Target, a diguanylate cyclase from Bdellovibrionales: MEQEPKRILIVEDDPNSREVLVESLNRPEYAIQAASDAEEAYAKVKAWQPHLVVTDHDMPEVSGLELLKNLRQNQIYTTVIFVSGRTDSKTVAEVLRSGADDFVRKPFRLDELQARVEVALRHNEAHRELFEANSKLQELVDRDYLTGLYNMRSIYEKIEYELKRCIRTDEQMACVMLDMDHFKTVNDDNDHLFGSFVLKEVGRLITENIRDVDFAARYGGDEFLVVLSSTTDEGVVTFCERVRALIEAHEFRDGDNFIQLTVSLGYSMSGQIKEPDARTLVRTADHALYEAKNAGRNRIAKAD

Starting design, a 67-residue minibinder: PKYNLTKGEQEEYARKFNQIVQLFFKLHNEAKKIFGPLPPEIEEFFYAMKDFLKIAMKINREIEASN

Here is the predicted structure of the unmutated complex.
């Protein structure tokens, strides 16, 4: 693959040294920006996302080590090389133990600096590839293979995370438990491939009707759980009625196999629970679902 | 090729150029130890040396591109 230039940010407070460093790395493989202090450097990291930062250790006001500490709080890994005239072994060890990827002493050979930049960029690429691969593996562990929704195992941690966020921001969230009415009959009267098709379709319809901040799971064989972030009772009722009506009107057809079915929904609000946690929020929604089924199905119930 | 140099000649120019870049940072580091913030006349010296190095680096890249 033809590759974009690798982005390198040079951080050096002395303008003449900065220009020499920039020129030292002037190659067609690189895109270079410069900063005169750590504040400017951090702003450029946010805006430009360099692969590599080459920084002086000794800068006025904010050191290169403070810049490094800030960079290590980011999810995307930025490789960092220090270039410094302070070469005592204690200083070098401190820099490396703080998470820097390399240290280059001033004065340096130009070919040495260039070689260390090449090594650092390869390390950055490997780190980003590992992060992407790990993220992809985590999705496989967290998702239901049939519907692509979250699975039951993963949904509780996501609810707990969202509860903490909602408490921190003085907002409410909701859990909606959804169960397909008479789905056992669909499996009993048709082959299991058709039942799987229906589950996929319900999962798709749910996904198309939630916001990016919301999430959903296949909770059981024919049960789905939807988490609505930062919402109100009215917002939850509107969502539930939209999905109920959509499913009721939907023709589940796969070749010659066809059904119509309905769903029952029960929901709970985090604000109605004294000390909310994921298990209580879900259990409360499940009780509301049971009431919806007992009241005649194809309806919404709120937890008491 | 812009310059008619042997491989050995190209390597020798690159070696000497690297020595000058090293000298820039050595002198700059020592000056900062002696003076702290550099006096204007010392800053002017490093400004001139920086311009010299930028020209030399450009020439060196053209030599390398000539193979």
């Amino acid at each position: 693959m033809e590759q974009e230039p690798k982005r390198i940010l040079i951080v050096e407070d002395d303008p003449n040294s900065r220009e020499v460093l920039v020129e030292s790395l002037n190659r067609p493989e690189y895109a270079i920006q410069a900063a005169s202090d750590a504040e400017e450097a951090y702003a450029k990291v946010k805006a430009w996302q360099p692969h590599l930062v080459v920084t002086d250790h000794d800068m006025p006001e904010v050191s290169g080590l403070e810049l490094l500490k800030n960079l290590r709080q980011n999810q995307i890994y930025t490789t960092v090389i220090f270039v410094s005239g302070r070469t005592d072994s204690k200083t070098v060890a401190e820099v490396l133990r703080s998470g820097a990827d390399d240290f280059v002493r001033k004065p340096f050979r130009l070919d040495e600096l260039q070689a260390r930049v090449e090594v650092a960029l390869r390390h950055n690429e490997a780190h980003r590839e590992l992060f992407e691969a790990n993220s992809k593996l985590q999705e496989l562990v967290d998702r239901d293979y049939l519907t692509g929704l979250y699975n039951m195992r993963s949904i509780y941690e996501k609810i707990e995370y969202e509860l903490k966020r909602c408490i921190r921001t003085d907002e409410q969230m909701a859990c909606v438990m959804l169960d397909m009415d008479h789905f056992k009959t669909v499996n009993d009267d048709n082959d299991h491939l058709f039942g799987s098709f229906v589950l996929k379709e319900v999962g798709r319809l749910i996904t198309e009707n939630i916001r990016d901040v919301d999430f959903a799971a296949r909770y059981g064989g024919d049960e789905f759980l939807v988490v609505l972030s930062s919402t109100t009772d009215e917002g939850v009722v509107t969502f539930c009625e939209r999905v109920r009506a959509l499913i009721e009107a939907h023709e589940f057809r796969d070749g010659d196999n066809f059904i119509q079915l309905t769903v029952s929904l029960g929901y709970s609000m985090s604000g109605q629970i004294k000390e909310p946690d994921a298990r209580t929020l879900v259990r409360t929604a499940d009780h509301a679902l049971y009431e919806a089924k007992n009241a005649g199905r194809n309806r919404i119930a709120k937890a008491d | 090729p812009k310059y008619n140099l042997t491989k050995g000649e190209q390597e020798e120019y690159a070696r000497k150029f690297n020595q000058i870049v090293q000298l820039f940072f050595k002198l700059h580091n020592e000056a900062k130890k002696i003076f702290g913030p550099l006096p204007p006349e010392i800053e002017e010296f490093f400004y001139a040396m920086k311009d010299f190095l930028k020209i030399a680096m450009k020439i060196n890249r053209e030599i390398e591109a000539s193979n």

The site spans a target helix bearing Ser17, Val20 and Leu21, along with the acidic Glu19 and Glu23, and a second stretch from Lys106 to Asp111. Binder helix 1 sets Phe24 against that target helix, Phe25 between the two parts of the site, and Phe17, Asn18 and Gln22 against the second stretch. Binder helix 2 runs along the target from Asn16 to Arg27, mixing nonpolar contacts with salt bridges.

All structures and changes in binding described here are computed predictions, not experimental observations. Each design is made by editing the best binder so far, called the reference, and is compared with it.

The first design combines Asn18→Tyr in helix 1 with Leu53→Tyr in helix 2. In the reference, Asn18 rests against target Leu110 and Leu53 against target Val20. The design scores far below the reference. It cannot be placed reliably on the target, so there are no new contacts to read. Either ring may be too bulky for its position, but the pair does not show how much each costs.

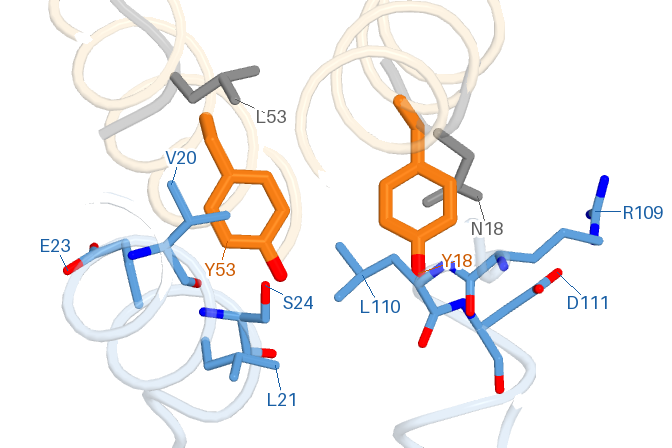
Asn18→Tyr and Leu53→Tyr overlaid on the reference pose near target Val20 and Leu110, with old side chains gray, new ones orange and target residues blue. These views use one predicted model apiece and draw its polar contacts as dashes; some don't hold up in repeat predictions, and the text doesn't count them.

Asn18→Trp changes only the helix 1 position, again replacing the small amide beside target Leu110. This is a much poorer predicted binder, and its placement is uncertain. A large aromatic at position 18 is thus enough to hurt by itself, probably because the helix lies too close to the target to accommodate it.

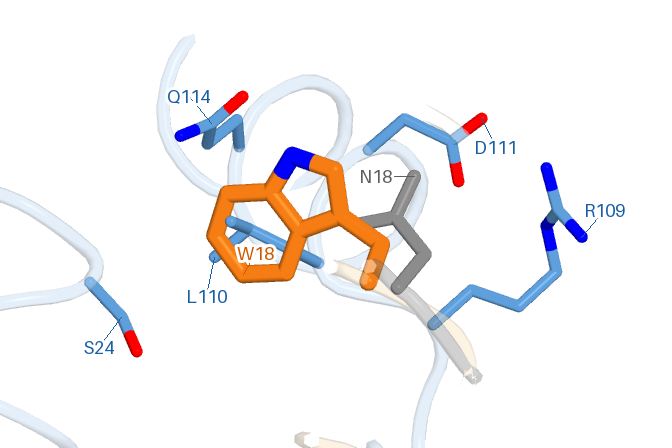
Asn18→Trp overlaid on the reference pose, with target Arg109, Leu110 and Asp111.

Phe24→Asp puts a short acid in helix 1 where a ring covers target Asn16, Ser17 and Val20. The modelled interface deteriorates sharply, leaving no dependable binding arrangement. Aspartate likely gives up the nonpolar cover over Val20 while bringing in a charge that is costly to remove from water.

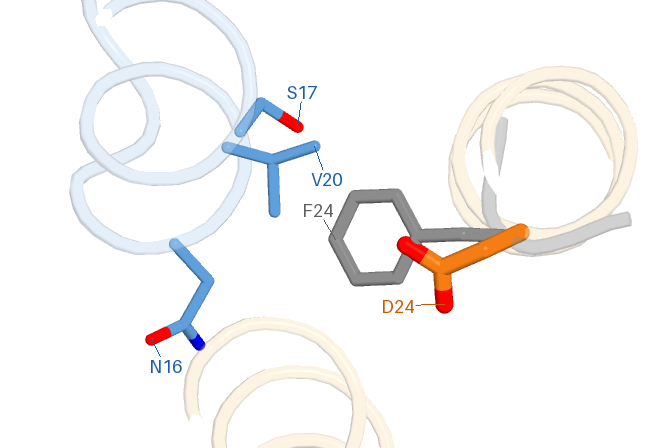
Phe24→Asp overlaid on the reference pose, with target Asn16, Ser17 and Val20.

The next design pairs Phe24→His with Arg61→Ser. Binder Phe24 lies over target Asn16, Ser17 and Val20. Arg61, late in helix 2, forms a salt bridge with target Glu23, hydrogen-bonds to its backbone and touches target Asn26. The pair scores far below the reference, with no trustworthy pose. Histidine is smaller and more polar than phenylalanine, and serine lacks arginine's reach and charge, so either edit could be responsible.

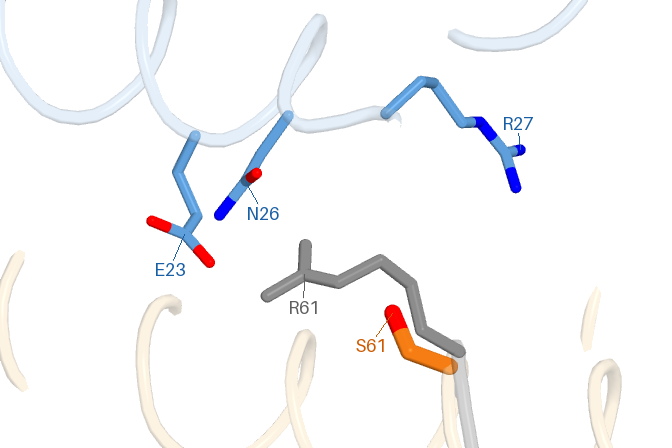
Arg61→Ser overlaid on the reference pose, with target Glu23, Asn26 and Arg27.

Arg61→His, made alone, replaces the same arginine at target Glu23 and Asn26. The result is a poorer predicted binder whose contacts cannot be assigned with confidence. Histidine is shorter and mostly uncharged at neutral pH, so it probably cannot maintain the salt bridge.

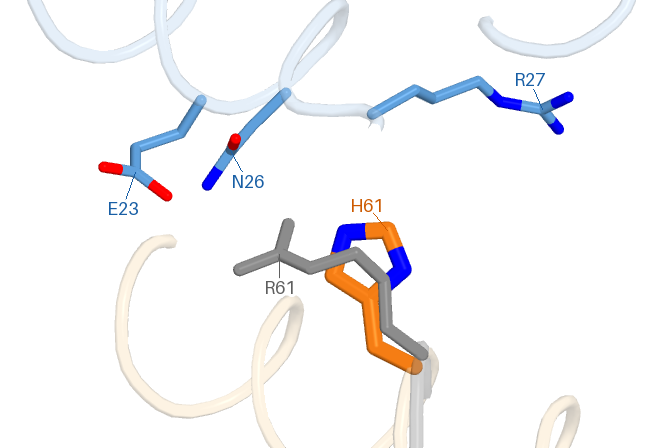
Arg61→His beside target Glu23, Asn26 and Arg27.

Gln22→Val places a short, branched side chain in helix 1, where glutamine contacts target Phe108 and Arg109. The design scores about level with the reference, and the edit is not kept. Valine touches target Pro107 and Arg109, while binder Asn18 loses its contact with target Leu110. The gains and losses in packing may roughly cancel.

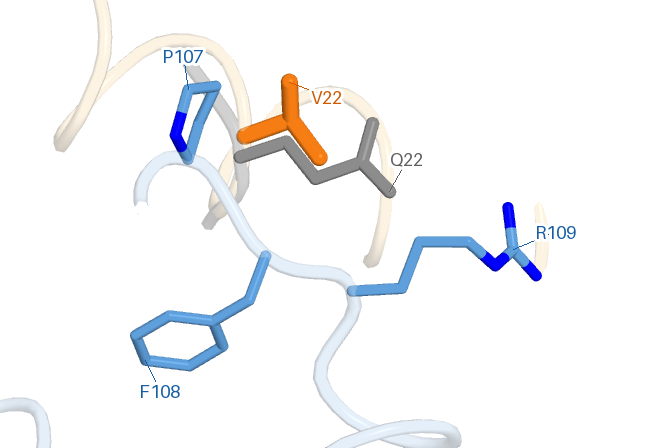
Gln22→Val beside target Pro107, Phe108 and Arg109.

Phe24→Tyr and Asn29→Ile come together in helix 1. Phe24 covers target Asn16, Ser17 and Val20, whereas Asn29 only grazes target Gly85. The modelled interface improves, and this design becomes the reference. Tyr24 keeps the ring's contacts and adds hydrogen bonds to the side chain and backbone of target Ser17, while Ile29 settles against target Lys106. Tyrosine plausibly suits a patch that is part nonpolar and part polar, and isoleucine can meet the hydrocarbon stem of a lysine. The gain cannot be assigned to either edit alone.

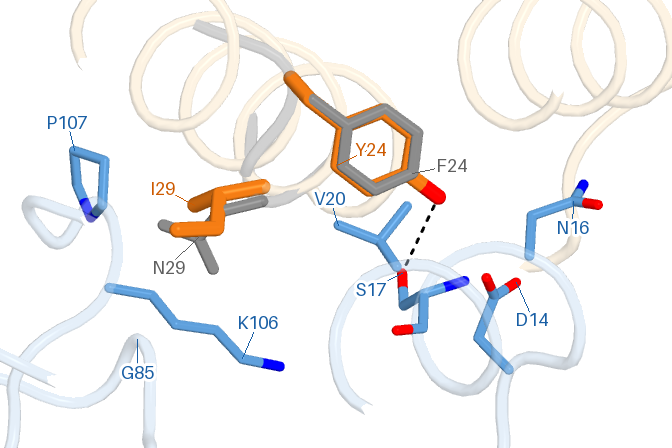
Phe24→Tyr and Asn29→Ile with target Asn16, Ser17, Val20, Gly85 and Lys106.

Arg61→His is now applied to the new reference, where the arginine still engages target Glu23 and Asn26. The design scores far below that reference and has no well-defined position on the target. The changes in helix 1 evidently do not make up for removing this arginine from helix 2.

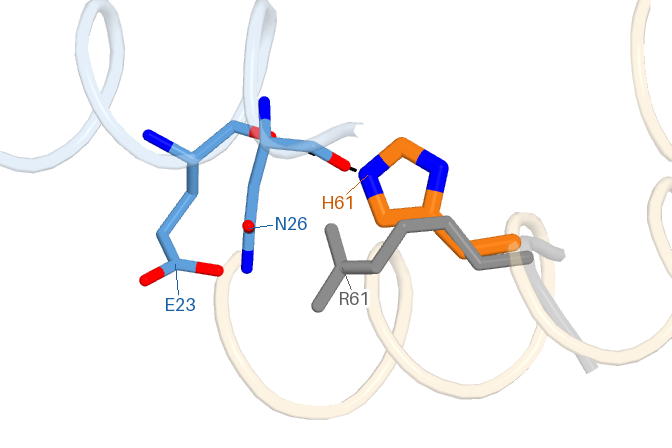
Arg61→His beside target Glu23 and Asn26.

Arg61→Asn offers target Glu23 and Asn26 a neutral amide in place of the arginine. It gives a much poorer predicted binder, again without a reliable pose. Asparagine can donate hydrogen bonds, so polarity alone seems insufficient. As with histidine and serine, the likely shortfall is in length and positive charge.

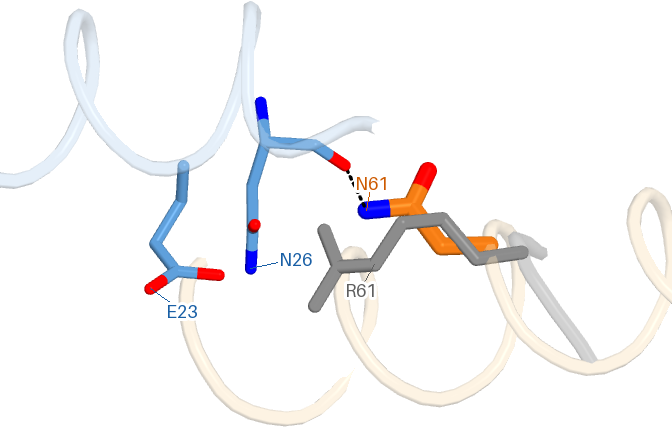
Arg61→Asn beside target Glu23 and Asn26.

Phe17→Leu exchanges the helix 1 ring that leans on target Leu110 for a smaller aliphatic side chain. The design scores above the reference and replaces it. Leu17 touches the same target residue, so the contacts do not explain the gain. Leucine may fit more comfortably there, and it generally favors a helix more than phenylalanine does.

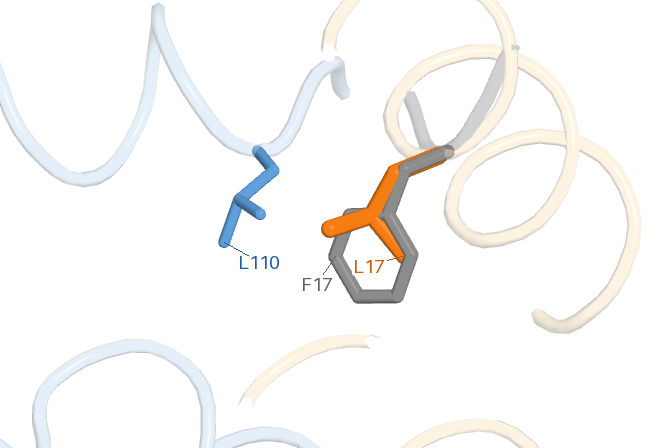
Phe17→Leu beside target Leu110.

Leu17→Phe restores the ring at target Leu110, accompanied by Lys50→Gly in helix 2. Lys50 lies across target Asn16, Glu19 and Val20 and forms a salt bridge with Glu19. The modelled interface deteriorates greatly, and the binder's placement becomes uncertain. The reversion presumably gives back the preceding gain, but the size of the drop suggests that glycine costs something too. It removes both packing and charge, and it tends to destabilize helices.

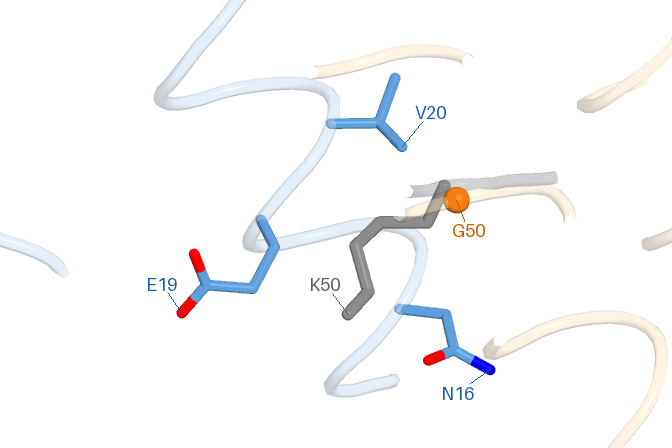
Lys50→Gly beside target Asn16, Glu19 and Val20.

Lys54→Ile sits a turn further along helix 2, where lysine pairs with target Glu19 and rests against target Glu23. This design scores far below the reference. Ile54 still touches Glu23, and binder Lys58 now does too, but the salt bridge from position 54 is gone. Packing appears to be a poor substitute for positive charge on this acidic face.

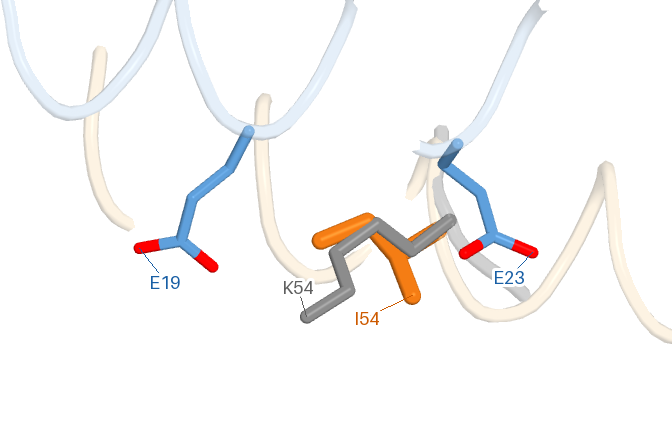
Lys54→Ile beside target Glu19 and Glu23.

Asn18→Ser shortens a helix 1 residue whose contacts have shifted since the start. In the current reference it touches target Arg109 and Asp111, with hydrogen bonds to the backbone of Leu110 and Asp111 and to the Asp111 side chain. The design is a much poorer predicted binder, with no settled pose. Serine probably cannot span the same partners. Together with the aromatic replacements, this suggests that both the size and the amide of asparagine matter.

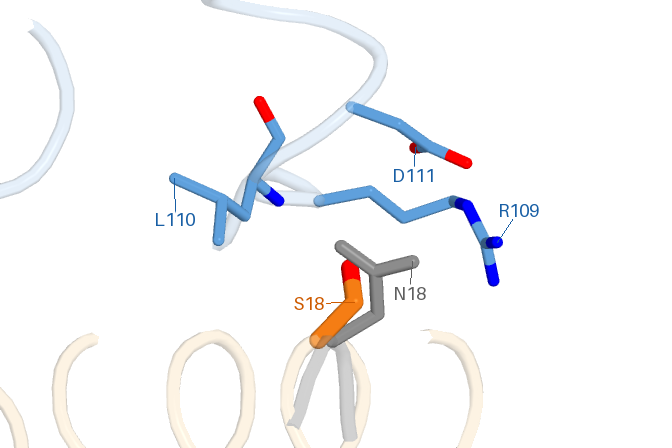
Asn18→Ser overlaid on the reference pose, with target Arg109, Leu110 and Asp111.

Met57→Tyr introduces a ring in helix 2 where methionine lies against target Glu23 and Ser24. The modelled interface deteriorates severely, and no new contacts can be trusted. A flexible methionine can follow the surface of the target helix, whereas a broad, rigid ring may push the helices apart.

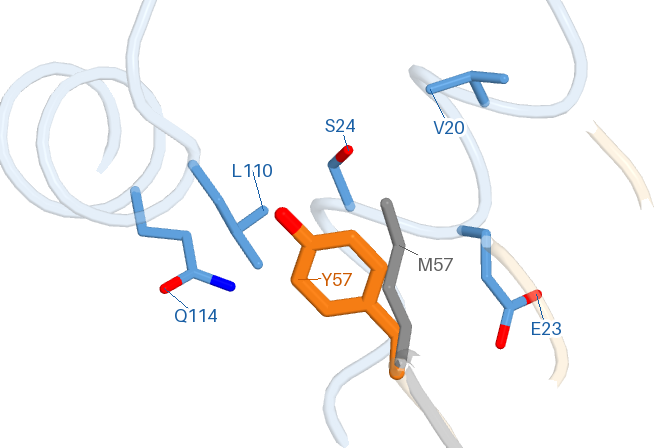
Met57→Tyr overlaid on the reference pose, with target Val20, Glu23, Ser24 and Leu110.

Arg15→Glu reverses the charge of a helix 1 residue that has no consistent contact with the target. The design is a better predicted binder and becomes the reference. Glu15 forms a salt bridge with target Arg109, although it also lies near the like-charged target Asp111. Binder Gln22 gains a contact with target Pro107 and a backbone-to-backbone hydrogen bond with target Phe108, while binder Asn18 loses its bond to the backbone of target Leu110. The new charge pair and loop contacts likely outweigh these costs.

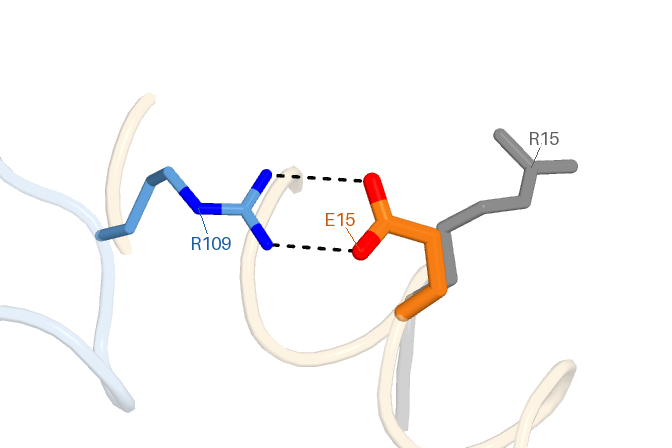
Arg15→Glu beside target Arg109.

The best design overall carries Arg15→Glu, Phe17→Leu, Phe24→Tyr and Asn29→Ile. It scores far above the start, and its interface is predicted with confidence.

Final design: PKYNLTKGEQEEYAEKLNQIVQLYFKLHIEAKKIFGPLPPEIEEFFYAMKDFLKIAMKINREIEASN

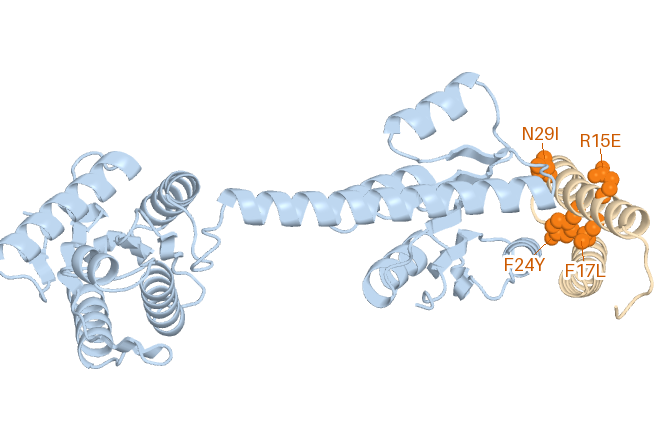
The final complex, with the target pale blue, the binder pale orange and the side chains that differ from the start shown as orange spheres.

On binder helix 1, the predictions favor close packing bordered by well-matched polar groups. Position 24 suits a large ring over target Val20, with tyrosine also bonding to target Ser17, though its benefit appears only in combination with Ile29 against target Lys106. Binder Phe25 bridges both parts of the site but is never varied. Near target Arg109, Leu110 and Asp111, the preferred binder residues are glutamate at 15, leucine at 17 and asparagine at 18. Position 22 accepts valine about as well as glutamine in the starting design.

On binder helix 2, the predictions favor long, positive side chains facing the target's acids: Lys54 and probably Lys50 for Glu19, and Arg61 for Glu23, with a flexible Met57 between them. They argue against shortening or neutralizing these basic residues, placing bulky rings at 18 or 57, trimming Asn18 to serine, or replacing the ring at 24 with a small acid.